Nanobody mutations against a helix-turn-helix transcriptional regulator

The target is a helix-turn-helix transcriptional regulator from the Bacteroidota/Chlorobiota group.

Target sequence: MFDKLNGIAKILKIVSHPVRLEILEILEAEEPLTVSEIRERINSEIEQSMLSHHLIKMKDNGILTSYKQGKNSYYSLTDKTMMNIFDCIGICEVF

Starting nanobody: EVQLVESGGGLVQPGGSLRLSCAASGFTSDDIEIGWFRQAPGQEREFVAAIGWNGFFEDYSDSAEGRFTISRDNAKNTVYLQMNSLKPEDTGVYFCARIGYSLSYDRKSVWGQGTQVTVSS

Modelled complex:
Amino acid sequence: MFDKLNGIAKILKIVSHPVRLEILEILEAEEPLTVSEIRERINSEIEQSMLSHHLIKMKDNGILTSYKQGKNSYYSLTDKTMMNIFDCIGICEVF
Amino acid sequence: EVQLVESGGGLVQPGGSLRLSCAASGFTSDDIEIGWFRQAPGQEREFVAAIGWNGFFEDYSDSAEGRFTISRDNAKNTVYLQMNSLKPEDTGVYFCARIGYSLSYDRKSVWGQGTQVTVSS
Repeated sequence: MFDKLNGIAKILKIVSHPVRLEILEILEAEEPLTVSEIRERINSEIEQSMLSHHLIKMKDNGILTSYKQGKNSYYSLTDKTMMNIFDCIGICEVF
Repeated sequence: EVQLVESGGGLVQPGGSLRLSCAASGFTSDDIEIGWFRQAPGQEREFVAAIGWNGFFEDYSDSAEGRFTISRDNAKNTVYLQMNSLKPEDTGVYFCARIGYSLSYDRKSVWGQGTQVTVSS
């Protein structure tokens, strides 16, 4: 029980950022995606280095997984079932 | 309109410290995010650190973590970047920015003019 609660708390801490929440929503809808494909779906004005930083942070903390094919890195959700925690991102009325 | 003015740059020896300031004006919301970016000659601008509402959210690039500290003084509408253990590779123009989000009403980021930091051996 405590190991799962610690894992959930870590996930919540890492994703507590609007861009990271949007990345989760984008990848839930369609995966895998390259950095460029994610950038196009978020906001083309976001700095590339900032988007890459968010993706790497989420990957290093086990929220995303990635693989390289050629010069591109492709990102996916590590486990789609964790999205049950975030199901309200697009429809929640609390916001 | 949001305006950002950076200050505090200069010439410093390796291992030294500098504190950059980003004075912000014209914003009307406590939920804004201010970030620092840097650009070395011939390179693309890169993320350094960001701080969100009331200092609750702080984030650092791998190169900054452990050496730099971002902080915010809401009374002065100023964001600081304390840079310690500076290295020659930290040399560049440092910009602060009010970060725009695709989900926010104001999606466009606003940039300051930049302040030069030179770390010379």

All structures and binding outcomes described here are computed, not measured.

1. The first mutant is p.Ile32Val + p.Lys108Arg. In the nanobody, Ile32 of CDR1 has no stable target contact, and Lys108 of CDR3 only grazes target Glu45. The pair ranks about level with the starting design, which remains the incumbent. Binder Trp53 gains contact with target Pro18, but neither new residue engages more than the old one, probably because both conservative swaps lie outside the core interface.

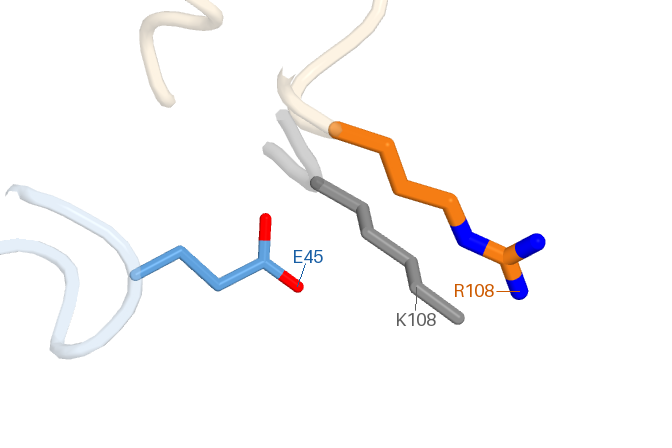
Close-up of p.Lys108Arg, with the old side chain gray, the new one orange and target Glu45 blue. In every panel, a dashed line is a polar contact in that particular model; some don't hold up in repeat predictions, and the text doesn't count them.

2. The mutation p.Ser109Ile replaces a CDR3 serine that brushes target Glu45. It is a predicted gain and becomes the incumbent. Ile109 lies against target Glu45 and Ile46 and makes a backbone hydrogen bond to Glu45. The larger, nonpolar side chain seems to cover this target loop well enough to outweigh a lost salt bridge between binder Arg45 and target Glu47.

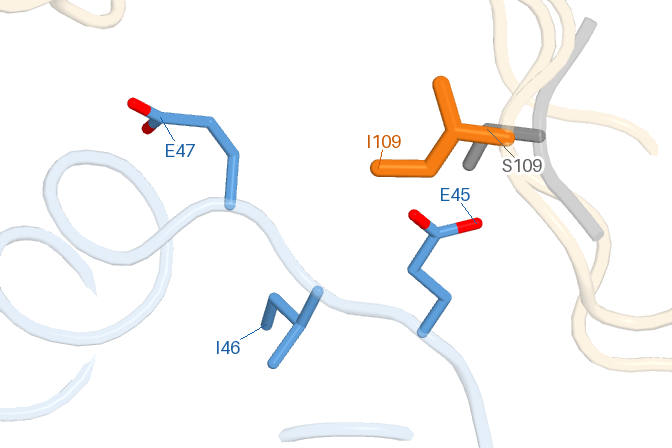
The p.Ser109Ile site beside target Glu45, Ile46 and Glu47.

3. In p.Asp59Asn + p.Ile99Phe, the original CDR2 aspartate forms a salt bridge with target Arg20 and both touches and hydrogen-bonds to target His53; the CDR3 isoleucine rests on target Met50. The pair is predicted to be harmless but is not kept. Asn59 retains the His53 contacts and hydrogen-bonds to Arg20, Phe99 stays on Met50, and binder Phe57 adds contacts with target Ser16 and Pro18. A hydrogen bond may substitute for the salt bridge, although the two mutations could also offset each other.

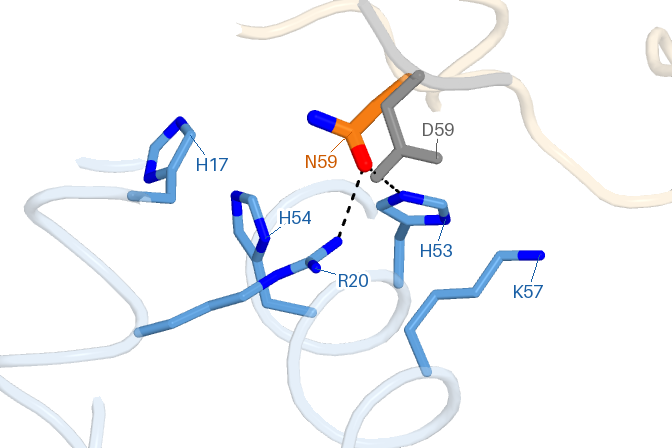
The p.Asp59Asn site with target Arg20, His53 and Lys57.

4. The mutant p.Phe57Tyr + p.Ile99Leu alters a CDR2 ring lying against target His17 and Arg20, along with the isoleucine on target Met50. It outperforms the incumbent in silico, and both mutations are carried forward. Tyr57 keeps only the His17 contact, while Leu99 still meets Met50. Leucine may fit the methionine better, but the contacts alone do not explain the gain.

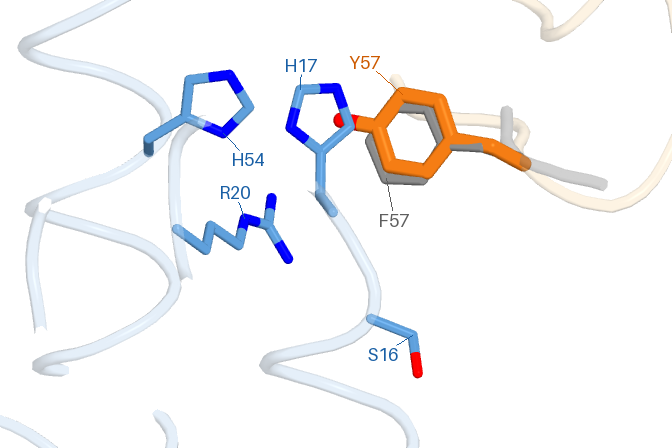
Target Ser16, His17, Arg20 and His54 around p.Phe57Tyr.

5. Next, p.Ala50Arg + p.Leu99Tyr changes two binder neighbours of target Met50: Ala50 in CDR2 grazes it, and Leu99 presses against it. The result is a large predicted loss, and the incumbent stands. No reliable pose emerges. Two bulkier, more polar side chains may crowd the nonpolar methionine, though neither can be blamed individually.

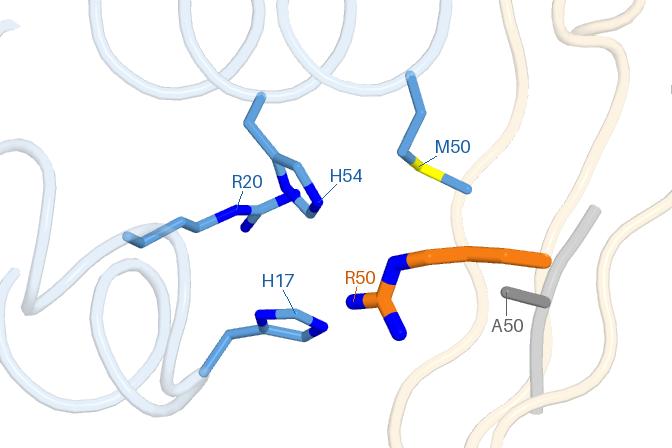
The nanobody's p.Ala50Arg among target His17, Arg20, Met50 and His54.

6. Both mutations in p.Gly100Pro + p.Leu103Gly fall in CDR3, where Gly100 lightly touches target Ser44 and Glu45 and Leu103 has no persistent contact. The mutant ranks better and takes over as incumbent. Pro100 sits against Ser44, and Gly103 remains unengaged. Binder Ser102 gains contact with target Asn43, while binder Arg107 loses a hydrogen bond to that residue's backbone. Proline's rigidity and glycine's freedom may together reshape the loop favorably.

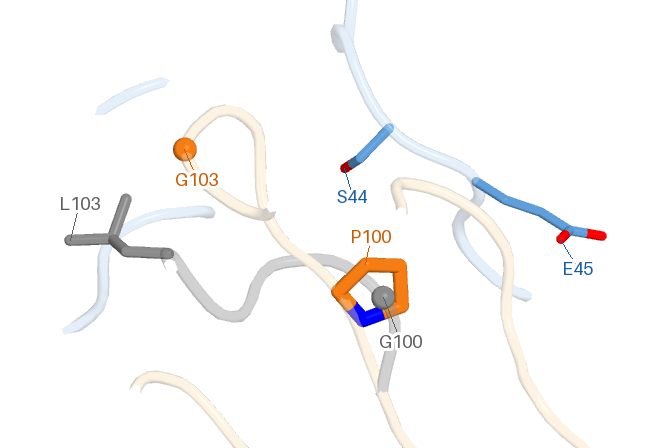
The mutations p.Gly100Pro + p.Leu103Gly with target Ser44 and Glu45.

7. The mutation p.Glu33Lys reverses the charge of a CDR1 residue that hydrogen-bonds to target His17. It is expected to reduce affinity sharply and is dropped. The nanobody can no longer be placed with confidence. Lysine cannot accept a hydrogen bond as glutamate does, and its positive charge probably suits the histidine's surroundings poorly.

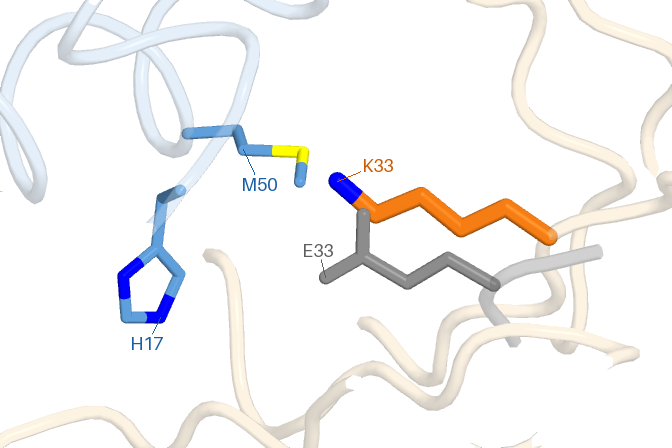
The p.Glu33Lys site with target His17 and Met50.

8. In p.Glu33His + p.Tyr101His, histidines replace the glutamate bonded to target His17 and a CDR3 tyrosine resting on target Pro18. This mutant underperforms in silico and is set aside. Both histidines contact Pro18, and binder Tyr57 now hydrogen-bonds to His17 in place of position 33. Losing the glutamate is a plausible cause, but the smaller ring at 101 could contribute.

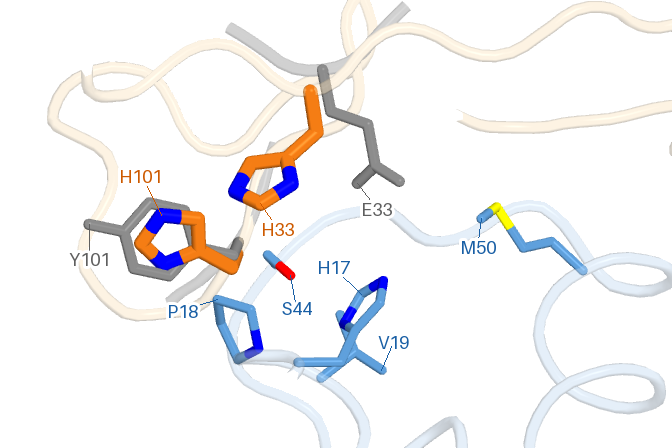
The pair p.Glu33His + p.Tyr101His near target His17, Pro18 and Val19.

9. The mutant p.Arg107Lys + p.Lys108Arg swaps two CDR3 residues. Arg107 lies along target Asn43 and Ser44, hydrogen-bonds to Asn43 and pairs backbone to backbone with target Glu45, which Lys108 skims. The ranking hardly moves, so the incumbent stays. Lys107 keeps the packing and backbone bond, and Arg108 remains peripheral. The hydrogen bond to Asn43 and binder Ser102's contact there both disappear, suggesting that neither is essential.

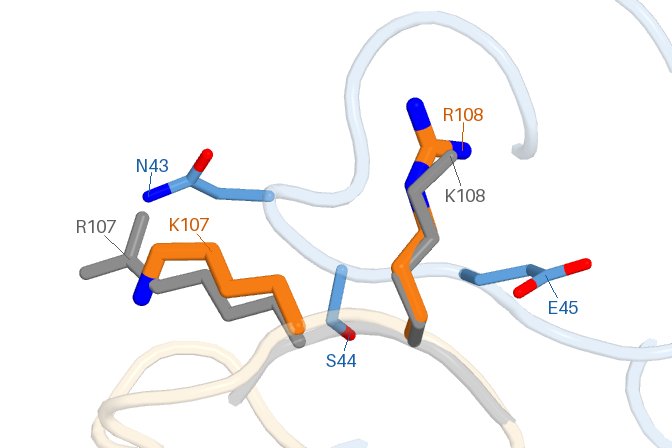
Target Asn43, Ser44 and Glu45 beside p.Arg107Lys + p.Lys108Arg.

10. With p.Pro100Tyr, an aromatic residue replaces the proline on target Ser44. It is predicted to be very harmful, and proline is retained. Tyr100 still touches Ser44, but binder Tyr101 leaves target Pro18, and target Asn43 loses its contact with binder Ser102 and its hydrogen bond from binder Arg107. These scattered losses suggest that the bulky ring distorts CDR3.

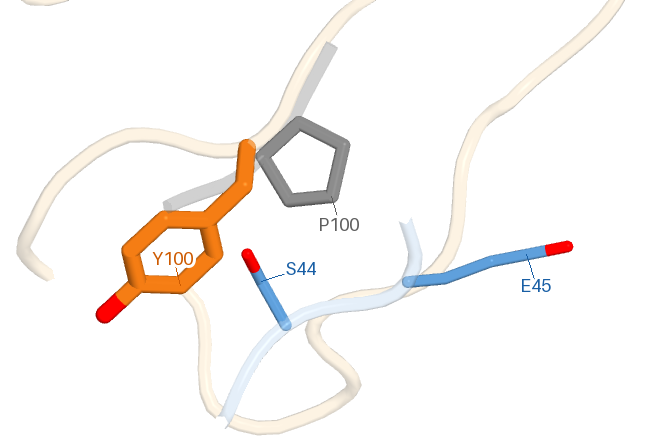
The p.Pro100Tyr site beside target Ser44 and Glu45.

11. The pair p.Arg107Leu + p.Ile109Asn changes the arginine running along target Asn43 to Glu45 and the isoleucine now covering target Glu45, Ile46 and Glu47. It ranks far worse and is discarded. Leu107 keeps all but the hydrogen bond to Asn43, whereas Asn109 bonds to the Glu45 backbone without any of isoleucine's packing. Binder Lys108 settles against Glu45, and binder Asp62 approaches the like-charged target Asp60. Lost nonpolar coverage at 109 is a likely factor, though it is not isolated.

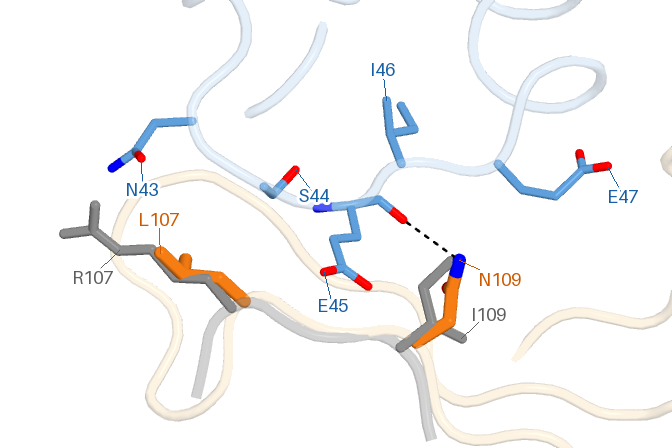
The pair p.Arg107Leu + p.Ile109Asn along target Asn43 through Glu47.

12. In p.Pro100His + p.Tyr101Asn, the outgoing CDR3 residues touch target Ser44 and Pro18, respectively. A large predicted loss leaves the incumbent in place. Neither replacement holds a stable contact, and binder Ser102 and Arg107 stop packing against target Asn43. Without the proline and tyrosine rings, this stretch apparently loses its fit to the target.

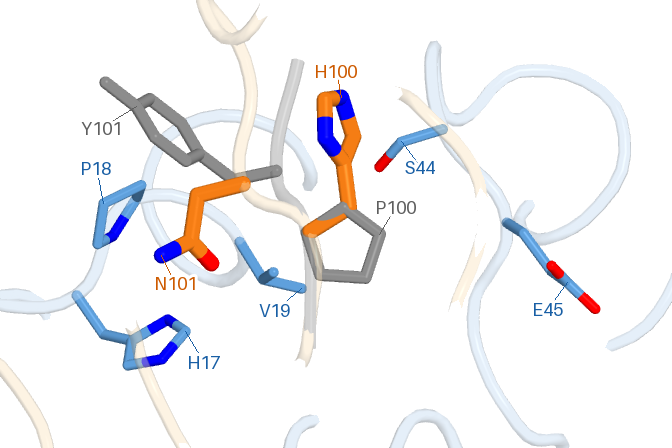
The mutations p.Pro100His + p.Tyr101Asn with target Pro18, Val19 and Ser44.

13. The mutation p.Asp59Val removes the CDR2 carboxylate that engages target Arg20 and His53. It underperforms heavily in silico and is not adopted. The model finds no dependable pose. Valine's side chain offers neither charge nor hydrogen bonds, so, given the tolerated asparagine mutant, this position seems to need a polar group.

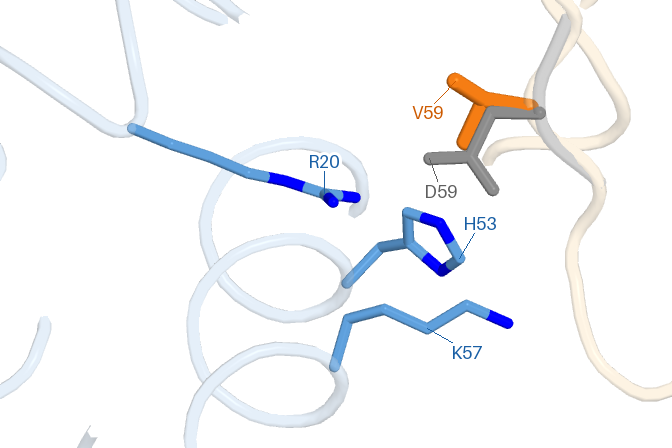
The p.Asp59Val variant laid onto the earlier design's pose, with target Arg20, His53 and Lys57.

14. With p.Glu33Gln, the glutamate bonded to target His17 becomes a neutral amide of similar size. The mutation is expected to reduce affinity, so Glu33 stays. Gln33 preserves the hydrogen bond, and binder Phe56 gains contact with target Ser16. The negative charge itself therefore appears to matter, consistent with the lysine and histidine mutants.

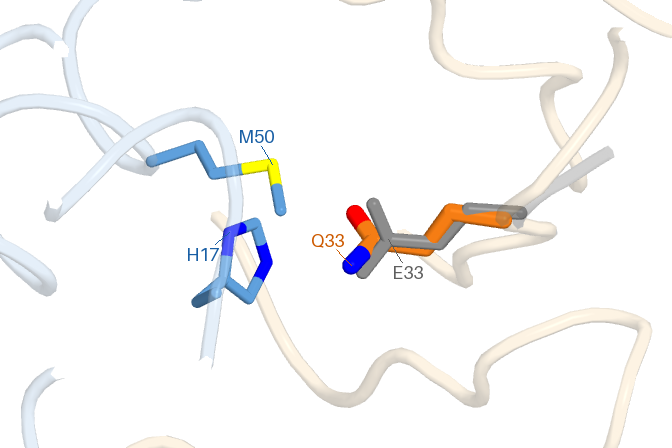
Target His17 and Met50 near p.Glu33Gln.

15. The reversion p.Tyr57Phe takes the hydroxyl off the CDR2 ring resting on target His17. It is predicted to be neutral, and the incumbent keeps tyrosine. Phe57 contacts both His17 and target Arg20. The hydroxyl seems dispensable, which points to Leu99 as the likelier source of the gain in mutant 4, although CDR3 has since changed.

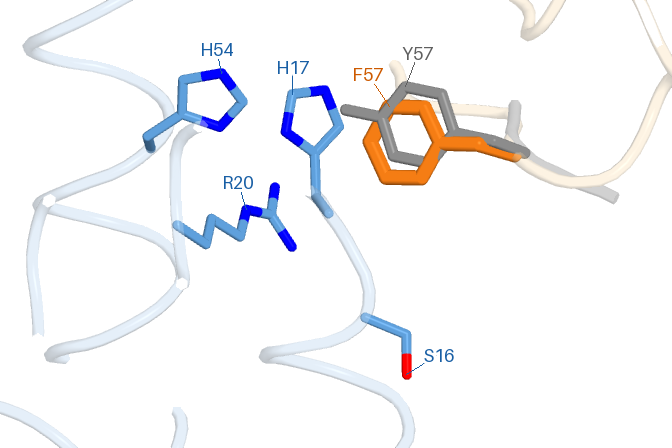
The p.Tyr57Phe site with target Ser16, His17, Arg20 and His54.

16. The mutant p.Leu99Val + p.Arg107Tyr shortens the leucine on target Met50 and replaces the arginine along target Asn43 to Glu45. It ranks worse and is not kept. Val99 still reaches Met50, but Tyr107 merely grazes Glu45, and binder Ser102 leaves Asn43. New contacts from binder Arg45 to target Glu47 and binder Pro100 to Glu45 apparently fail to compensate. Lost packing and backbone pairing at 107 may be responsible, as may the smaller valine.

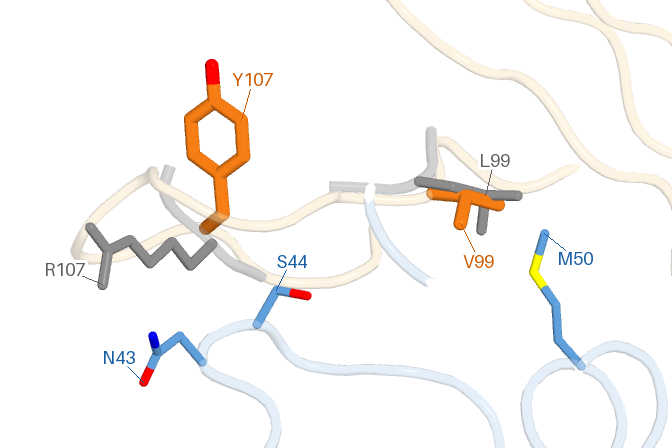
The pair p.Leu99Val + p.Arg107Tyr with target Asn43, Ser44 and Met50.

The best design carries p.Phe57Tyr + p.Ile99Leu + p.Gly100Pro + p.Leu103Gly + p.Ser109Ile. It ranks far better than the start, and its interface is predicted with moderate confidence.

Final nanobody: EVQLVESGGGLVQPGGSLRLSCAASGFTSDDIEIGWFRQAPGQEREFVAAIGWNGFYEDYSDSAEGRFTISRDNAKNTVYLQMNSLKPEDTGVYFCARLPYSGSYDRKIVWGQGTQVTVSS

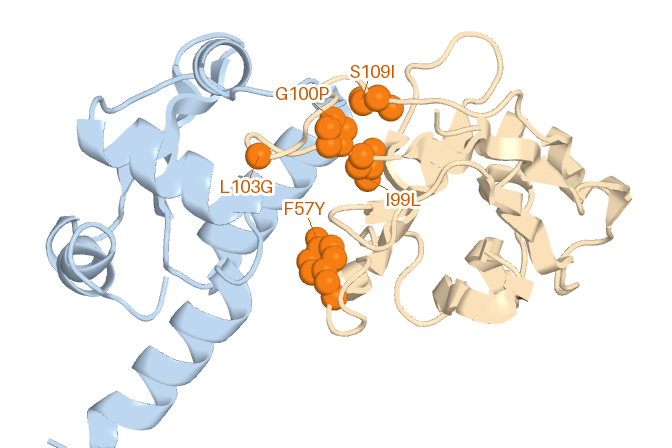
The whole final complex, with the target pale blue, the nanobody pale orange and side chains that differ from the start as orange spheres.

The predictions favor polar partners for the target's histidines and arginine: a negative glutamate at binder position 33 for target His17, and aspartate, or perhaps asparagine, at 59 for target Arg20 and His53. Either phenylalanine or tyrosine serves at 57. In the framework, the untested Phe37, Phe47 and Trp111 cover target Glu47, Ser49, Met50 and His53, while binder Glu65 pairs with target Lys57.

In CDR3, the predictions favor nonpolar packing: Leu99 on target Met50, Pro100 (introduced with Gly103) on target Ser44, Tyr101 on target Pro18 and, most clearly, Ile109 across target Glu45 to Glu47. Arginine or lysine at 107 maintains packing and backbone pairing with that same target loop.

On the binder, the predictions argue against neutralizing or reversing the charge at 33, a nonpolar residue at 59 and an aromatic ring at 100. Paired mutants also caution, less specifically, against bulky polar groups around target Met50, asparagine at 101 or 109, and tyrosine at 107.